A serine at the start of a helix, flanked by an aspartate and a run of leucines, is the most distinctive residue of this site on an acyl carrier protein from Streptomyces. In such proteins it normally bears the phosphopantetheine arm that holds acyl chains.

The target sequence was: MSAQDLDPRTLDAMVKEILALRLRVAPDQLSDAFTLEDLGMDSLLLAESLTALETRFDVVIDPVRFAERLTPSLSLGALISELAAQIGAAR

The starting binder, an antibody Fv, was: VH: EVQLVQSGAEVKKPGASVKVSCKASGYTFTIQAMHWVRQAPGQGLEWIGGIIPFFGATVYRRKFQGRVTMTADTSTSTVYMELSSLRSEDTAVYYCAREFSGTEFDVWGQGTLVTVSS VL: DVQVTQSPSSLSASVGDRVTITCRSSQSLKRPLRKAGVSWYLHKPGKAPQLLIYEASSRASGVPDRFSGSGSGTDFTLTISSLQPEDFATYYCMQLRFFSATFGQGTKVEIK

Predicted complex (target, then binder):
Amino acid sequence: MSAQDLDPRTLDAMVKEILALRLRVAPDQLSDAFTLEDLGMDSLLLAESLTALETRFDVVIDPVRFAERLTPSLSLGALISELAAQIGAAR
Amino acid sequence: EVQLVQSGAEVKKPGASVKVSCKASGYTFTIQAMHWVRQAPGQGLEWIGGIIPFFGATVYRRKFQGRVTMTADTSTSTVYMELSSLRSEDTAVYYCAREFSGTEFDVWGQGTLVTVSS
Amino acid sequence: DVQVTQSPSSLSASVGDRVTITCRSSQSLKRPLRKAGVSWYLHKPGKAPQLLIYEASSRASGVPDRFSGSGSGTDFTLTISSLQPEDFATYYCMQLRFFSATFGQGTKVEIK
């Protein structure tokens, strides 16, 4: 049974669950329209979230490529899509 | 114990550059942002900028954009701040400070006096 | 840019007095899912600043009970319930959002 068989929306949902866990909220409390600034993202929370994703999916996420997208106005939906795309490509 | 230890006092002439170091110990250096804050004589605290070593990312206050460079050396757990084209108004005590939960600086270095005089 | 403004700029007080310092942010600091607000620092000449309060009202480790913070959104208050000799210092509020910080101008608390 391979994660390669997951449809993209299933992977996005798994990424969202992991981010929600690190934010200490239920996934349904997260609006994809929330920005990183709205979420109160800090460097510790971001780094821990990336590490959790790397561990869960046994992948390496490039922190430099990821950092290029980090702006206060980046939406949670865009963040999830970027992370899911990197995870899918790395597998 | 978390500690931030800064380099010693510097005396510089106008137009020169200064590079101040901040060595971290007692925590995982690469994850948390490190900020630089200064206080000129008779003035309040002024944020200069910050660096996030894990992401290789910097944010500088607009006033310092173009004159300040922050770097990190993960092998020595050290952050550097270099300020160029020094003026007399850059005379200040410079502090490094660790960001903790996204709203606060919980640990501070001891401060480094930089004096700019002709 | 988020600006923060402290009031008063200075005050004179005696040991035992209740002291109140205010901080106003030009933009709301509320966050939908996380506790938010300014942090407060104590600063004495020749020493590093010391964190007192974070997220508007949370007292930092080792900070005495006489220090308390309150407020939300744009308006925040630091209260020292009974001023002690070691509390004569300059106090700063700070906002920090997405790695960008702004300090208030400071409030100098002096012995009367």
């Amino acid at each position: 049974m391979s994660a390669q068989d997951l449809d993209p929306r299933t992977l996005d949902a798994m990424v969202k669950e992991i981010l929600a866990l690190r934010l200490r909220v239920a996934p349904d409390q997260l609006s994809d329209a929330f920005t990183l600034e709205d979420l109160g993202m800090d460097s510790l929370l971001l780094a821990e979230s990336l590490t959790a994703l790397e561990t869960r999916f046994d992948v390496v996420i490039d922190p430099v490529r990821f950092a290029e997208r980090l702006t206060p106005s980046l939406s949670l939906g865009a963040l999830i899509s970027e992370l899911a795309a990197q995870i899918g490509a790395a597998r | 114990e978390v500690q931030l230890v800064q380099s010693g006092a510097e005396v510089k002439k106008p137009g020169a550059s200064v590079k101040v170091s901040c060595k971290a110990s007692g925590y995982t250096f690469t994850i948390q942002a490190m900020h630089w804050v200064r206080q000129a004589p008779g003035q309040g605290l002024e944020w200069i900028g910050g660096i996030i070593p894990f992401f290789g990312a910097t944010v500088y206050r607009r006033k310092f954009q173009g004159r300040v460079t922050m770097t990190a050396d993960t092998s020595t757990s050290t952050v550097y701040m270099e300020l160029s084209s020094l003026r007399s108004e850059d005379t200040a005590v410079y502090y490094c400070a660790r960001e903790f939960s996204g709203t606060e600086f919980d640990v501070w270095g001891q401060g480094t006096l930089v004096t700019v005089s002709s | 840019d988020v600006q923060v403004t402290q009031s008063p700029s200075s005050l004179s007080a005696s040991v035992g007095d209740r002291v109140t310092i205010t901080c106003r942010s030009s933009q709301s600091l509320k966050r939908p899912l996380r506790k938010a607000g300014v942090s407060w620092y104590l600063h004495k000449p020749g020493k590093a600043p010391q964190l007192l309060i974070y997220e508007a009202s949370s007292r930092a480790s080792g900070v005495p009970d006489r220090f308390s913070g309150s407020g939300s959104g744009t308006d925040f208050t630091l209260t020292i319930s009974s001023l002690q000799p070691e509390d004569f210092a300059t106090y700063y509020c700070m906002q920090l959002r997405f790695f960008s910080a702004t300090f208030g101008q400071g409030t100098k608390v002096e012995i009367k």

All structures and binding outcomes were computed from modelled interfaces, not measured. Residues are numbered sequentially along each chain, not by an antibody convention. Each trial altered the template, meaning the best design so far. The starting design, which served as the first template, could not be placed reliably on the target.

Trial 1 swapped heavy E to D at position 99, which weakened the predicted association relative to the template. The swap shortened a CDR-H3 side chain while keeping its charge, but neither design had a dependable pose from which to explain the loss.

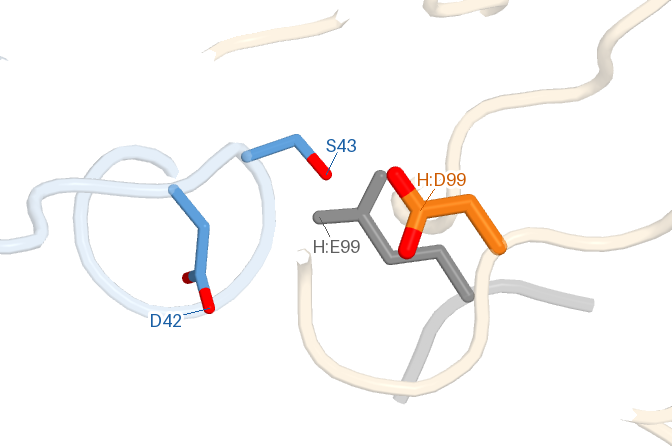
Heavy E to D at position 99 is shown with target D42 and S43, with the old side chain gray, the new one orange and target residues blue. The close-ups each come from a single predicted structure, whose polar contacts are dashed; the text follows the consensus of the predictions, so the two can differ.

Trial 2 combined heavy F to K at position 55 with heavy S to H at position 101, and all told the variant was predicted to bind more weakly. CDR-H2 exchanged an aromatic ring for a charge, and CDR-H3 gained bulk. The pose remained uncertain, and neither swap could be blamed alone.

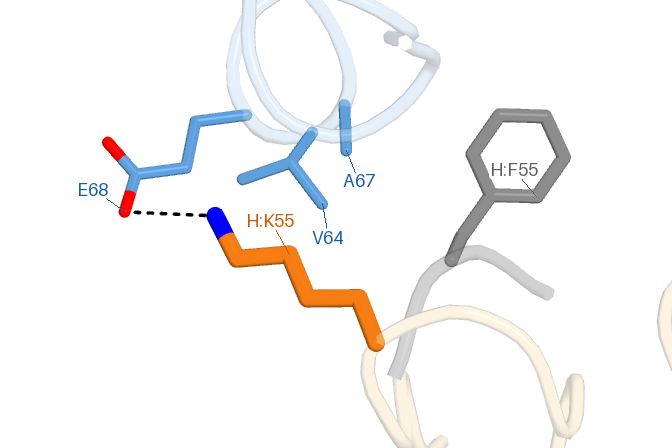
Heavy F to K at position 55 is shown with target V64, A67 and E68, the old binder overlaid on the new pose.

In trial 3, the variant with heavy A to K at position 33 and light L to I at position 33 was expected to bind less avidly than the template. It put a long cation in CDR-H1 and a beta-branched isomer in CDR-L1, but yielded no trustworthy contacts.

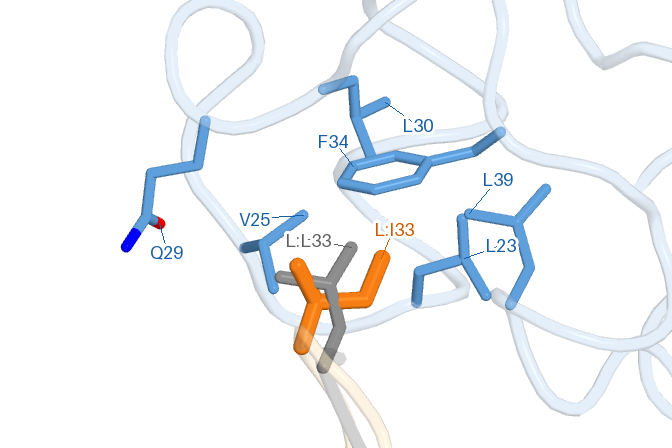
Light L to I at position 33 is shown among target L23, V25, Q29, L30, F34 and L39.

Trial 4 changed light P to R at position 32, and the predicted outcome was a decline in binding. Removing proline may have relaxed CDR-L1, although no settled pose was available to support that reading.

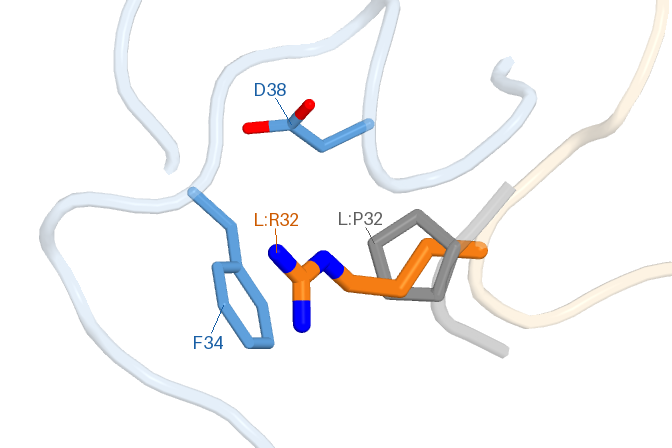
Light P to R at position 32 is shown with target F34 and D38.

Built into the template in trial 5, heavy I to L at position 31 and light R to G at position 31 loosened modelled binding. The CDR-H1 swap was conservative, whereas CDR-L1 lost an entire charged side chain. Their effects could not be separated, and the placement stayed unresolved.

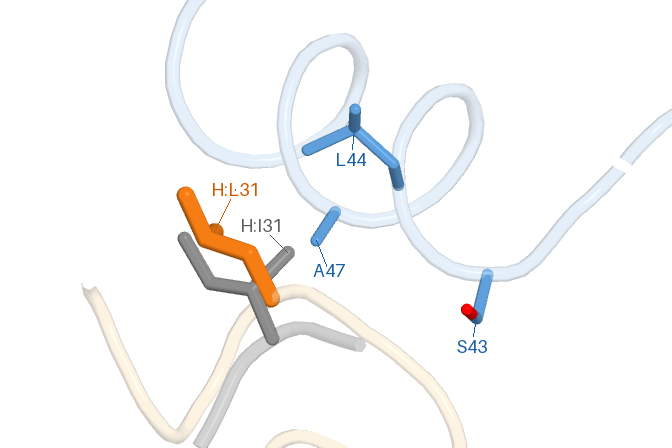
Heavy I to L at position 31 is shown with target S43, L44 and A47.

In trial 6, light F to G at position 99 weakened the computed association. CDR-L3 lost an aromatic ring and gained backbone freedom, again without a reliable pose.

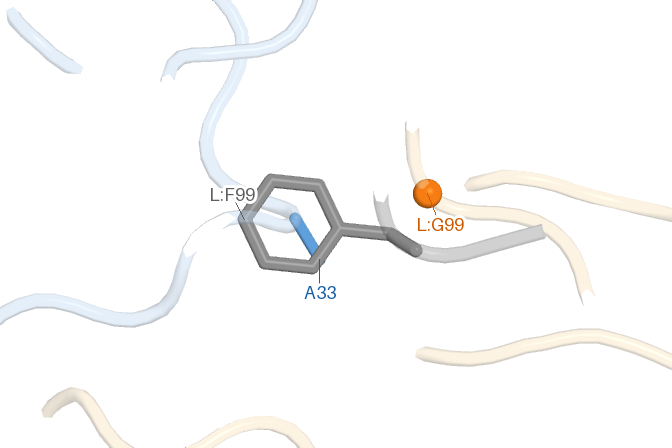
Light F to G at position 99 is shown with target A33, the old binder overlaid on the new pose.

Trial 7 swapped light F to N at position 99, and this variant was also predicted to bind more weakly. Contacts remained uncertain, but the losses with both glycine and asparagine suggested that a large nonpolar side chain was useful here.

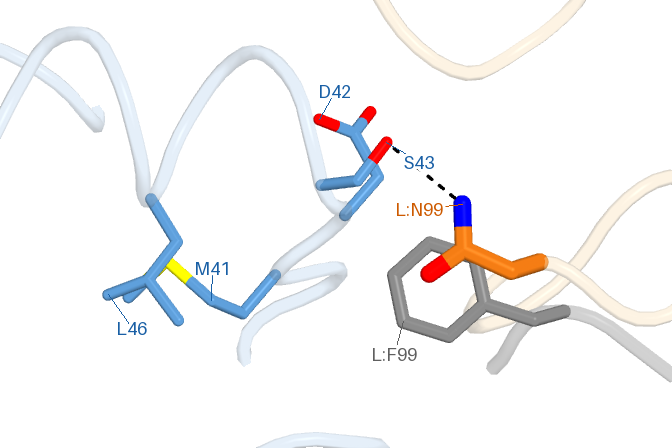
Light F to N at position 99 is shown with target M41, D42, S43 and L46.

In trial 8, the variant with heavy Q to Y at position 32 was expected to bind far more avidly than the template. The Fv now adopted a well-defined pose, with heavy Y32 of CDR-H1 resting against target L44. A broad ring plausibly covered this leucine better than a flexible amide could. The variant became the template.

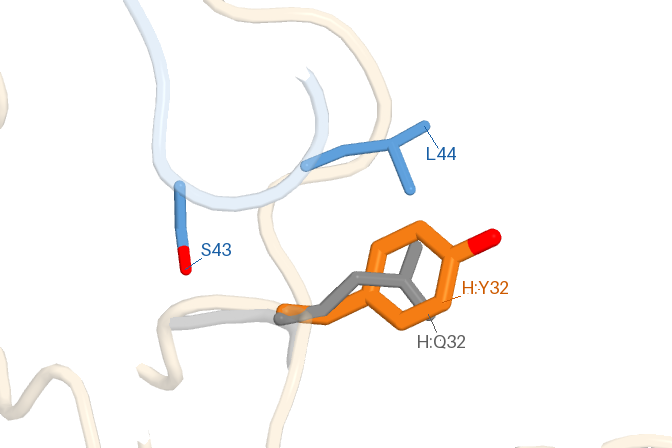
Heavy Q to Y at position 32 is shown with target S43 and L44.

Trial 9 changed heavy I to P at position 52 and light P to V at position 32, and the predicted outcome was a steep decline. In the template, heavy I52 had grazed target S43, while light P32 lay against target F34 and D38. The variant could no longer be placed with confidence. Adding one proline and removing another may have reshaped either CDR-H2 or CDR-L1.

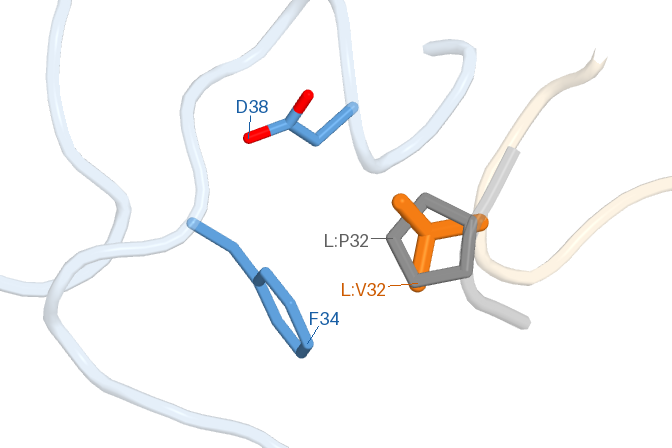
Light P to V at position 32 is shown with target F34 and D38.

Introduced together in trial 10, light R to A at position 31 and light L to D at position 33 greatly loosened modelled binding. Light position 31 shifted its contact from target G40 to L39. Light L33 had nestled against target V25 and F34, whereas the aspartate found no stable partner. Light P32 also lost its packing, and light R34 its hydrogen bond to the target G40 backbone. New heavy-chain contacts with target S43 and L70 evidently did not compensate. A carboxylate facing a nonpolar patch was a plausible cause, though it was not tested alone.

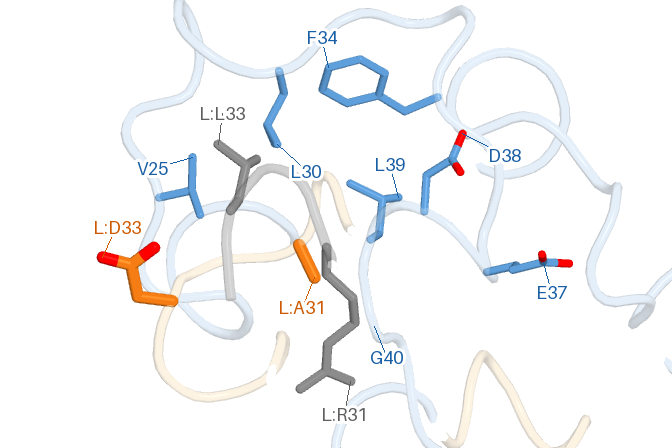
Light R to A at position 31 and L to D at position 33 are shown with target V25, F34, L39, G40 and their neighbours.

In trial 11, light R to Y at position 97 weakened the predicted association. The CDR-L3 arginine had formed a salt bridge with target E37, while tyrosine kept the packing and offered a neutral hydrogen bond. Heavy F55 and light F98 also lost contact with target L70, despite new packing elsewhere. Charge pairing therefore seemed preferable beside this glutamate.

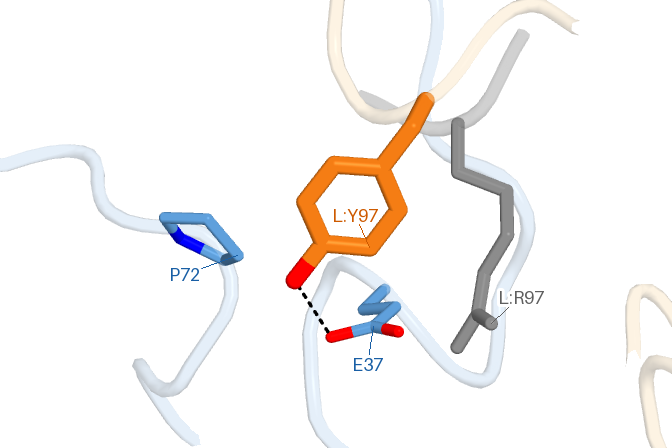
Light R to Y at position 97 is shown with target E37 and P72.

Trial 12 paired heavy I to N at position 31 with heavy F to L at position 54, and overall the variant was predicted to bind more strongly. Heavy N31 retained the backbone hydrogen bonds to target S43 and L44 and the packing against L44 and A47. Heavy L54 still met target A47 and P63, but contacted L46 in place of L50. Leucine may have fitted this helical surface better, or asparagine may have suited a partly exposed position. Neither was isolated, and both entered the template.

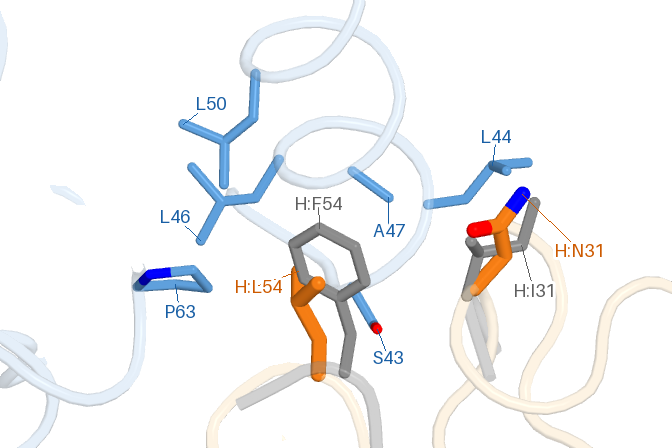
Heavy I to N at position 31 and F to L at position 54 are shown with target S43, L44, L46, A47, L50 and P63.

In trial 13, the variant with heavy F to L at position 55 was expected to bind more avidly than the template. Leucine preserved the contacts with target L46, P63 and L70 and also reached A67. Its branched side chain probably settled into this nonpolar patch more closely than a flat ring. The swap was carried forward.

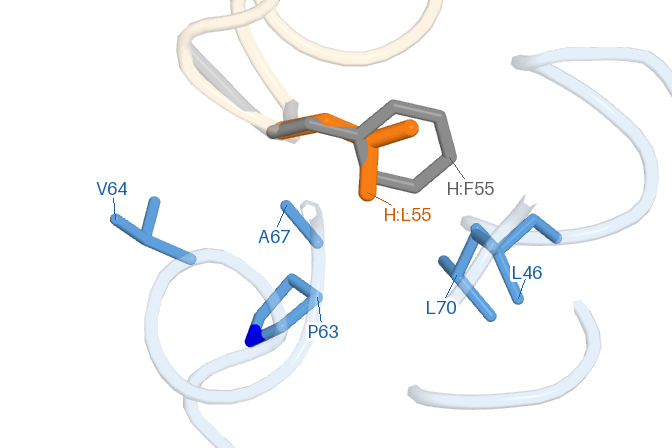
Heavy F to L at position 55 is shown with target L46, P63, V64, A67 and L70.

Trial 14 changed heavy I to P at position 52 alone, and the outcome was a large fall in predicted binding. Both residues merely brushed target S43, so contacts did not explain the result. Proline restricts the backbone and lacks an amide hydrogen, and may have strained the loop carrying heavy L54 and L55.

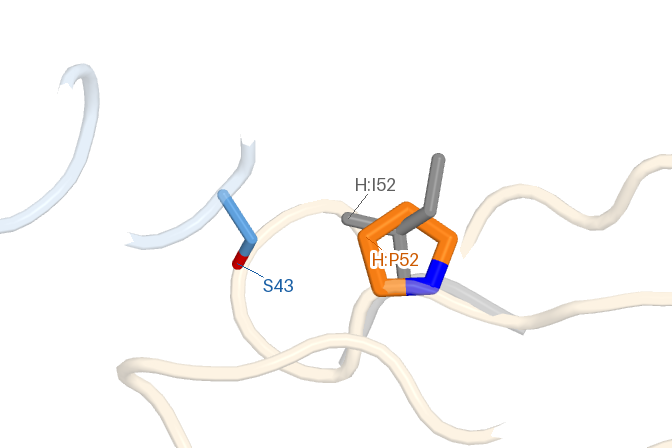
Heavy I to P at position 52 is shown with target S43.

Engineered into the template in trial 15, heavy F to Y at position 100 and light R to Y at position 31 roughly preserved modelled binding. Heavy F100 had skimmed target D42 and L44, and tyrosine skimmed only L44. Light Y31 lay against target G40, as arginine had. Light-chain packing was gained at target Q29 and E37, while heavy N31 lost its packing against L44. The charge at light position 31 appeared dispensable in this pairing, but the template was kept.

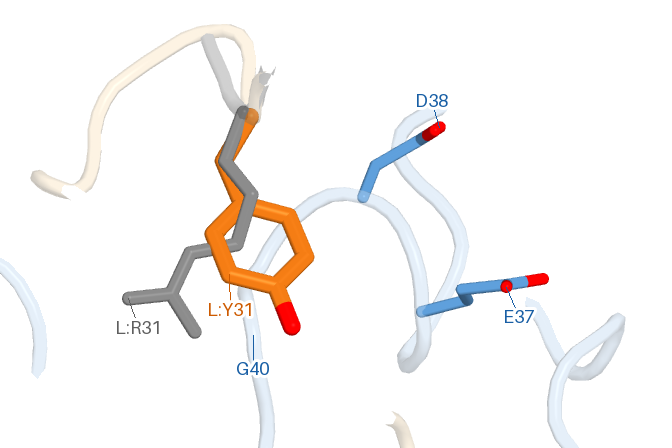
Light R to Y at position 31 is shown with target E37, D38 and G40.

In trial 16, heavy Y to L at position 32 did not appreciably alter the predicted association. Leucine maintained the contact with target L44, against which heavy F100 now also packed. An aromatic ring thus seemed unnecessary at this position, although tyrosine stayed in the template.

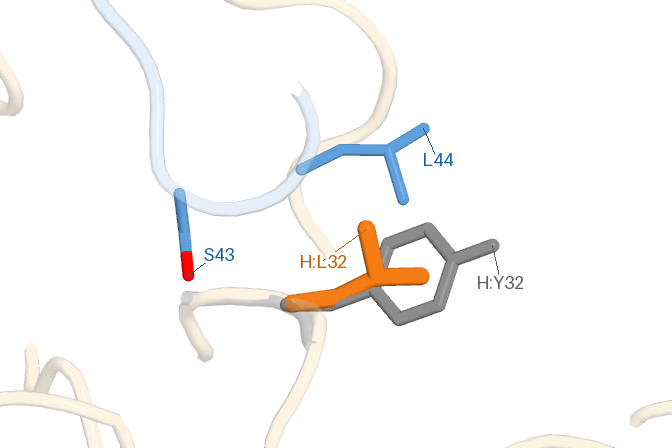
Heavy Y to L at position 32 is shown with target S43 and L44.

Trial 17 combined heavy Y to N at position 32 with light P to A at position 32, and on balance the variant was predicted to bind much as before. Heavy N32 made only glancing contact with target S43 and L44, but heavy F100 gained packing against L44. Light A32 kept the contacts with target F34 and D38 and added a hydrogen bond between its backbone and that of D38. Elsewhere, heavy E99 approached the like-charged target D42, and some packing at target L46 and L70 was lost. Gains may have offset losses, but the tolerance of asparagine meant that covering L44 could not by itself explain the earlier advantage of tyrosine over glutamine. Neither swap was retained.

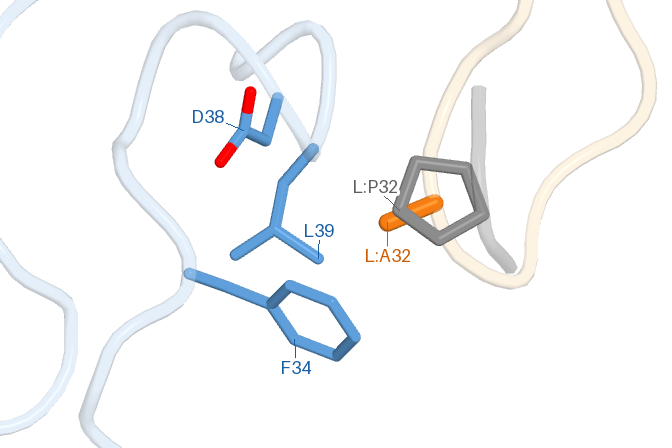
Light P to A at position 32 is shown with target F34, D38 and L39.

In trial 18, the variant with heavy A to N at position 33 was expected to bind far less avidly than the template. Alanine had scarcely reached target S43, whereas asparagine formed a hydrogen bond with it, so the contacts alone did not account for the loss. Crowding, or the cost of burying an amide, may have outweighed the new bond.

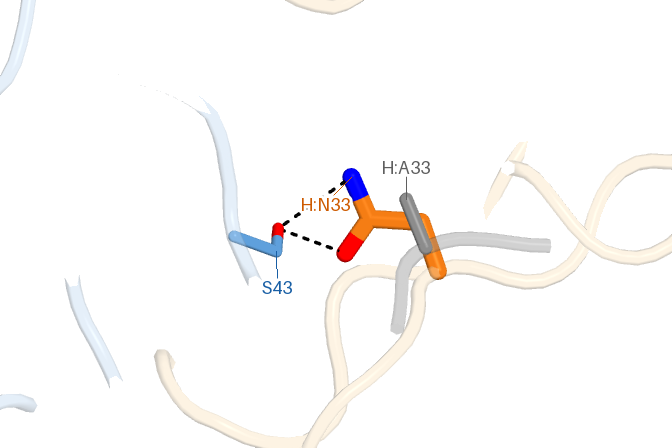
Heavy A to N at position 33 is shown with target S43.

The best design was that of trial 13, which had a confidently modelled interface and was predicted to bind far better than the start. Its swaps were all in the heavy chain: I to N at position 31, Q to Y at position 32, and F to L at positions 54 and 55.

Its sequence was: VH: EVQLVQSGAEVKKPGASVKVSCKASGYTFTNYAMHWVRQAPGQGLEWIGGIIPLLGATVYRRKFQGRVTMTADTSTSTVYMELSSLRSEDTAVYYCAREFSGTEFDVWGQGTLVTVSS VL: DVQVTQSPSSLSASVGDRVTITCRSSQSLKRPLRKAGVSWYLHKPGKAPQLLIYEASSRASGVPDRFSGSGSGTDFTLTISSLQPEDFATYYCMQLRFFSATFGQGTKVEIK

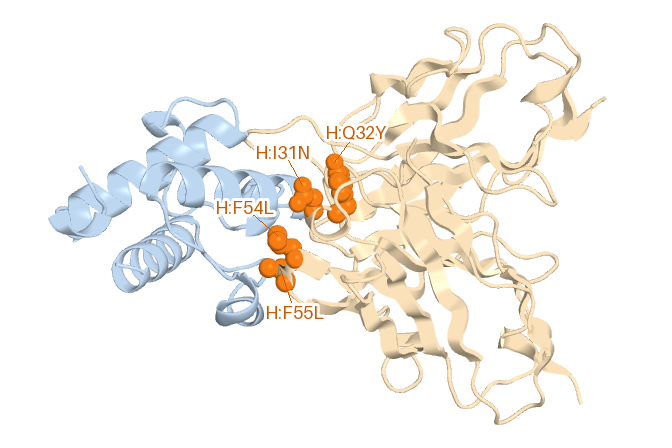
The whole final complex is shown with the target pale blue, the binder pale orange and the side chains that differ from the start as orange spheres.

Taken together, the predictions favored a binder that surrounded target S43 with nonpolar packing and met the nearby acids with arginines. In the heavy chain, position 31 supplied backbone hydrogen bonds, and position 32 covered target L44 about equally well with tyrosine or leucine. Leucines at heavy positions 54 and 55 suited the patch around target L46 and P63, with the clearer evidence at 55. In the light chain, nonpolar P32 and L33 covered the region of target F34, F98 lay against target L36 and L70 to P72, and F99 met target D42 and S43. Light R34 and R97 paired with target D42 and E37, respectively, although light R34 and F98 were never varied.

The predictions disfavored proline at heavy position 52, glutamine at heavy 32, larger polar residues in place of heavy A33, shortening heavy E99, and removing the ring of light F99 or the charge of light R97. On the evidence of a paired swap, they also argued against an acid at light position 33.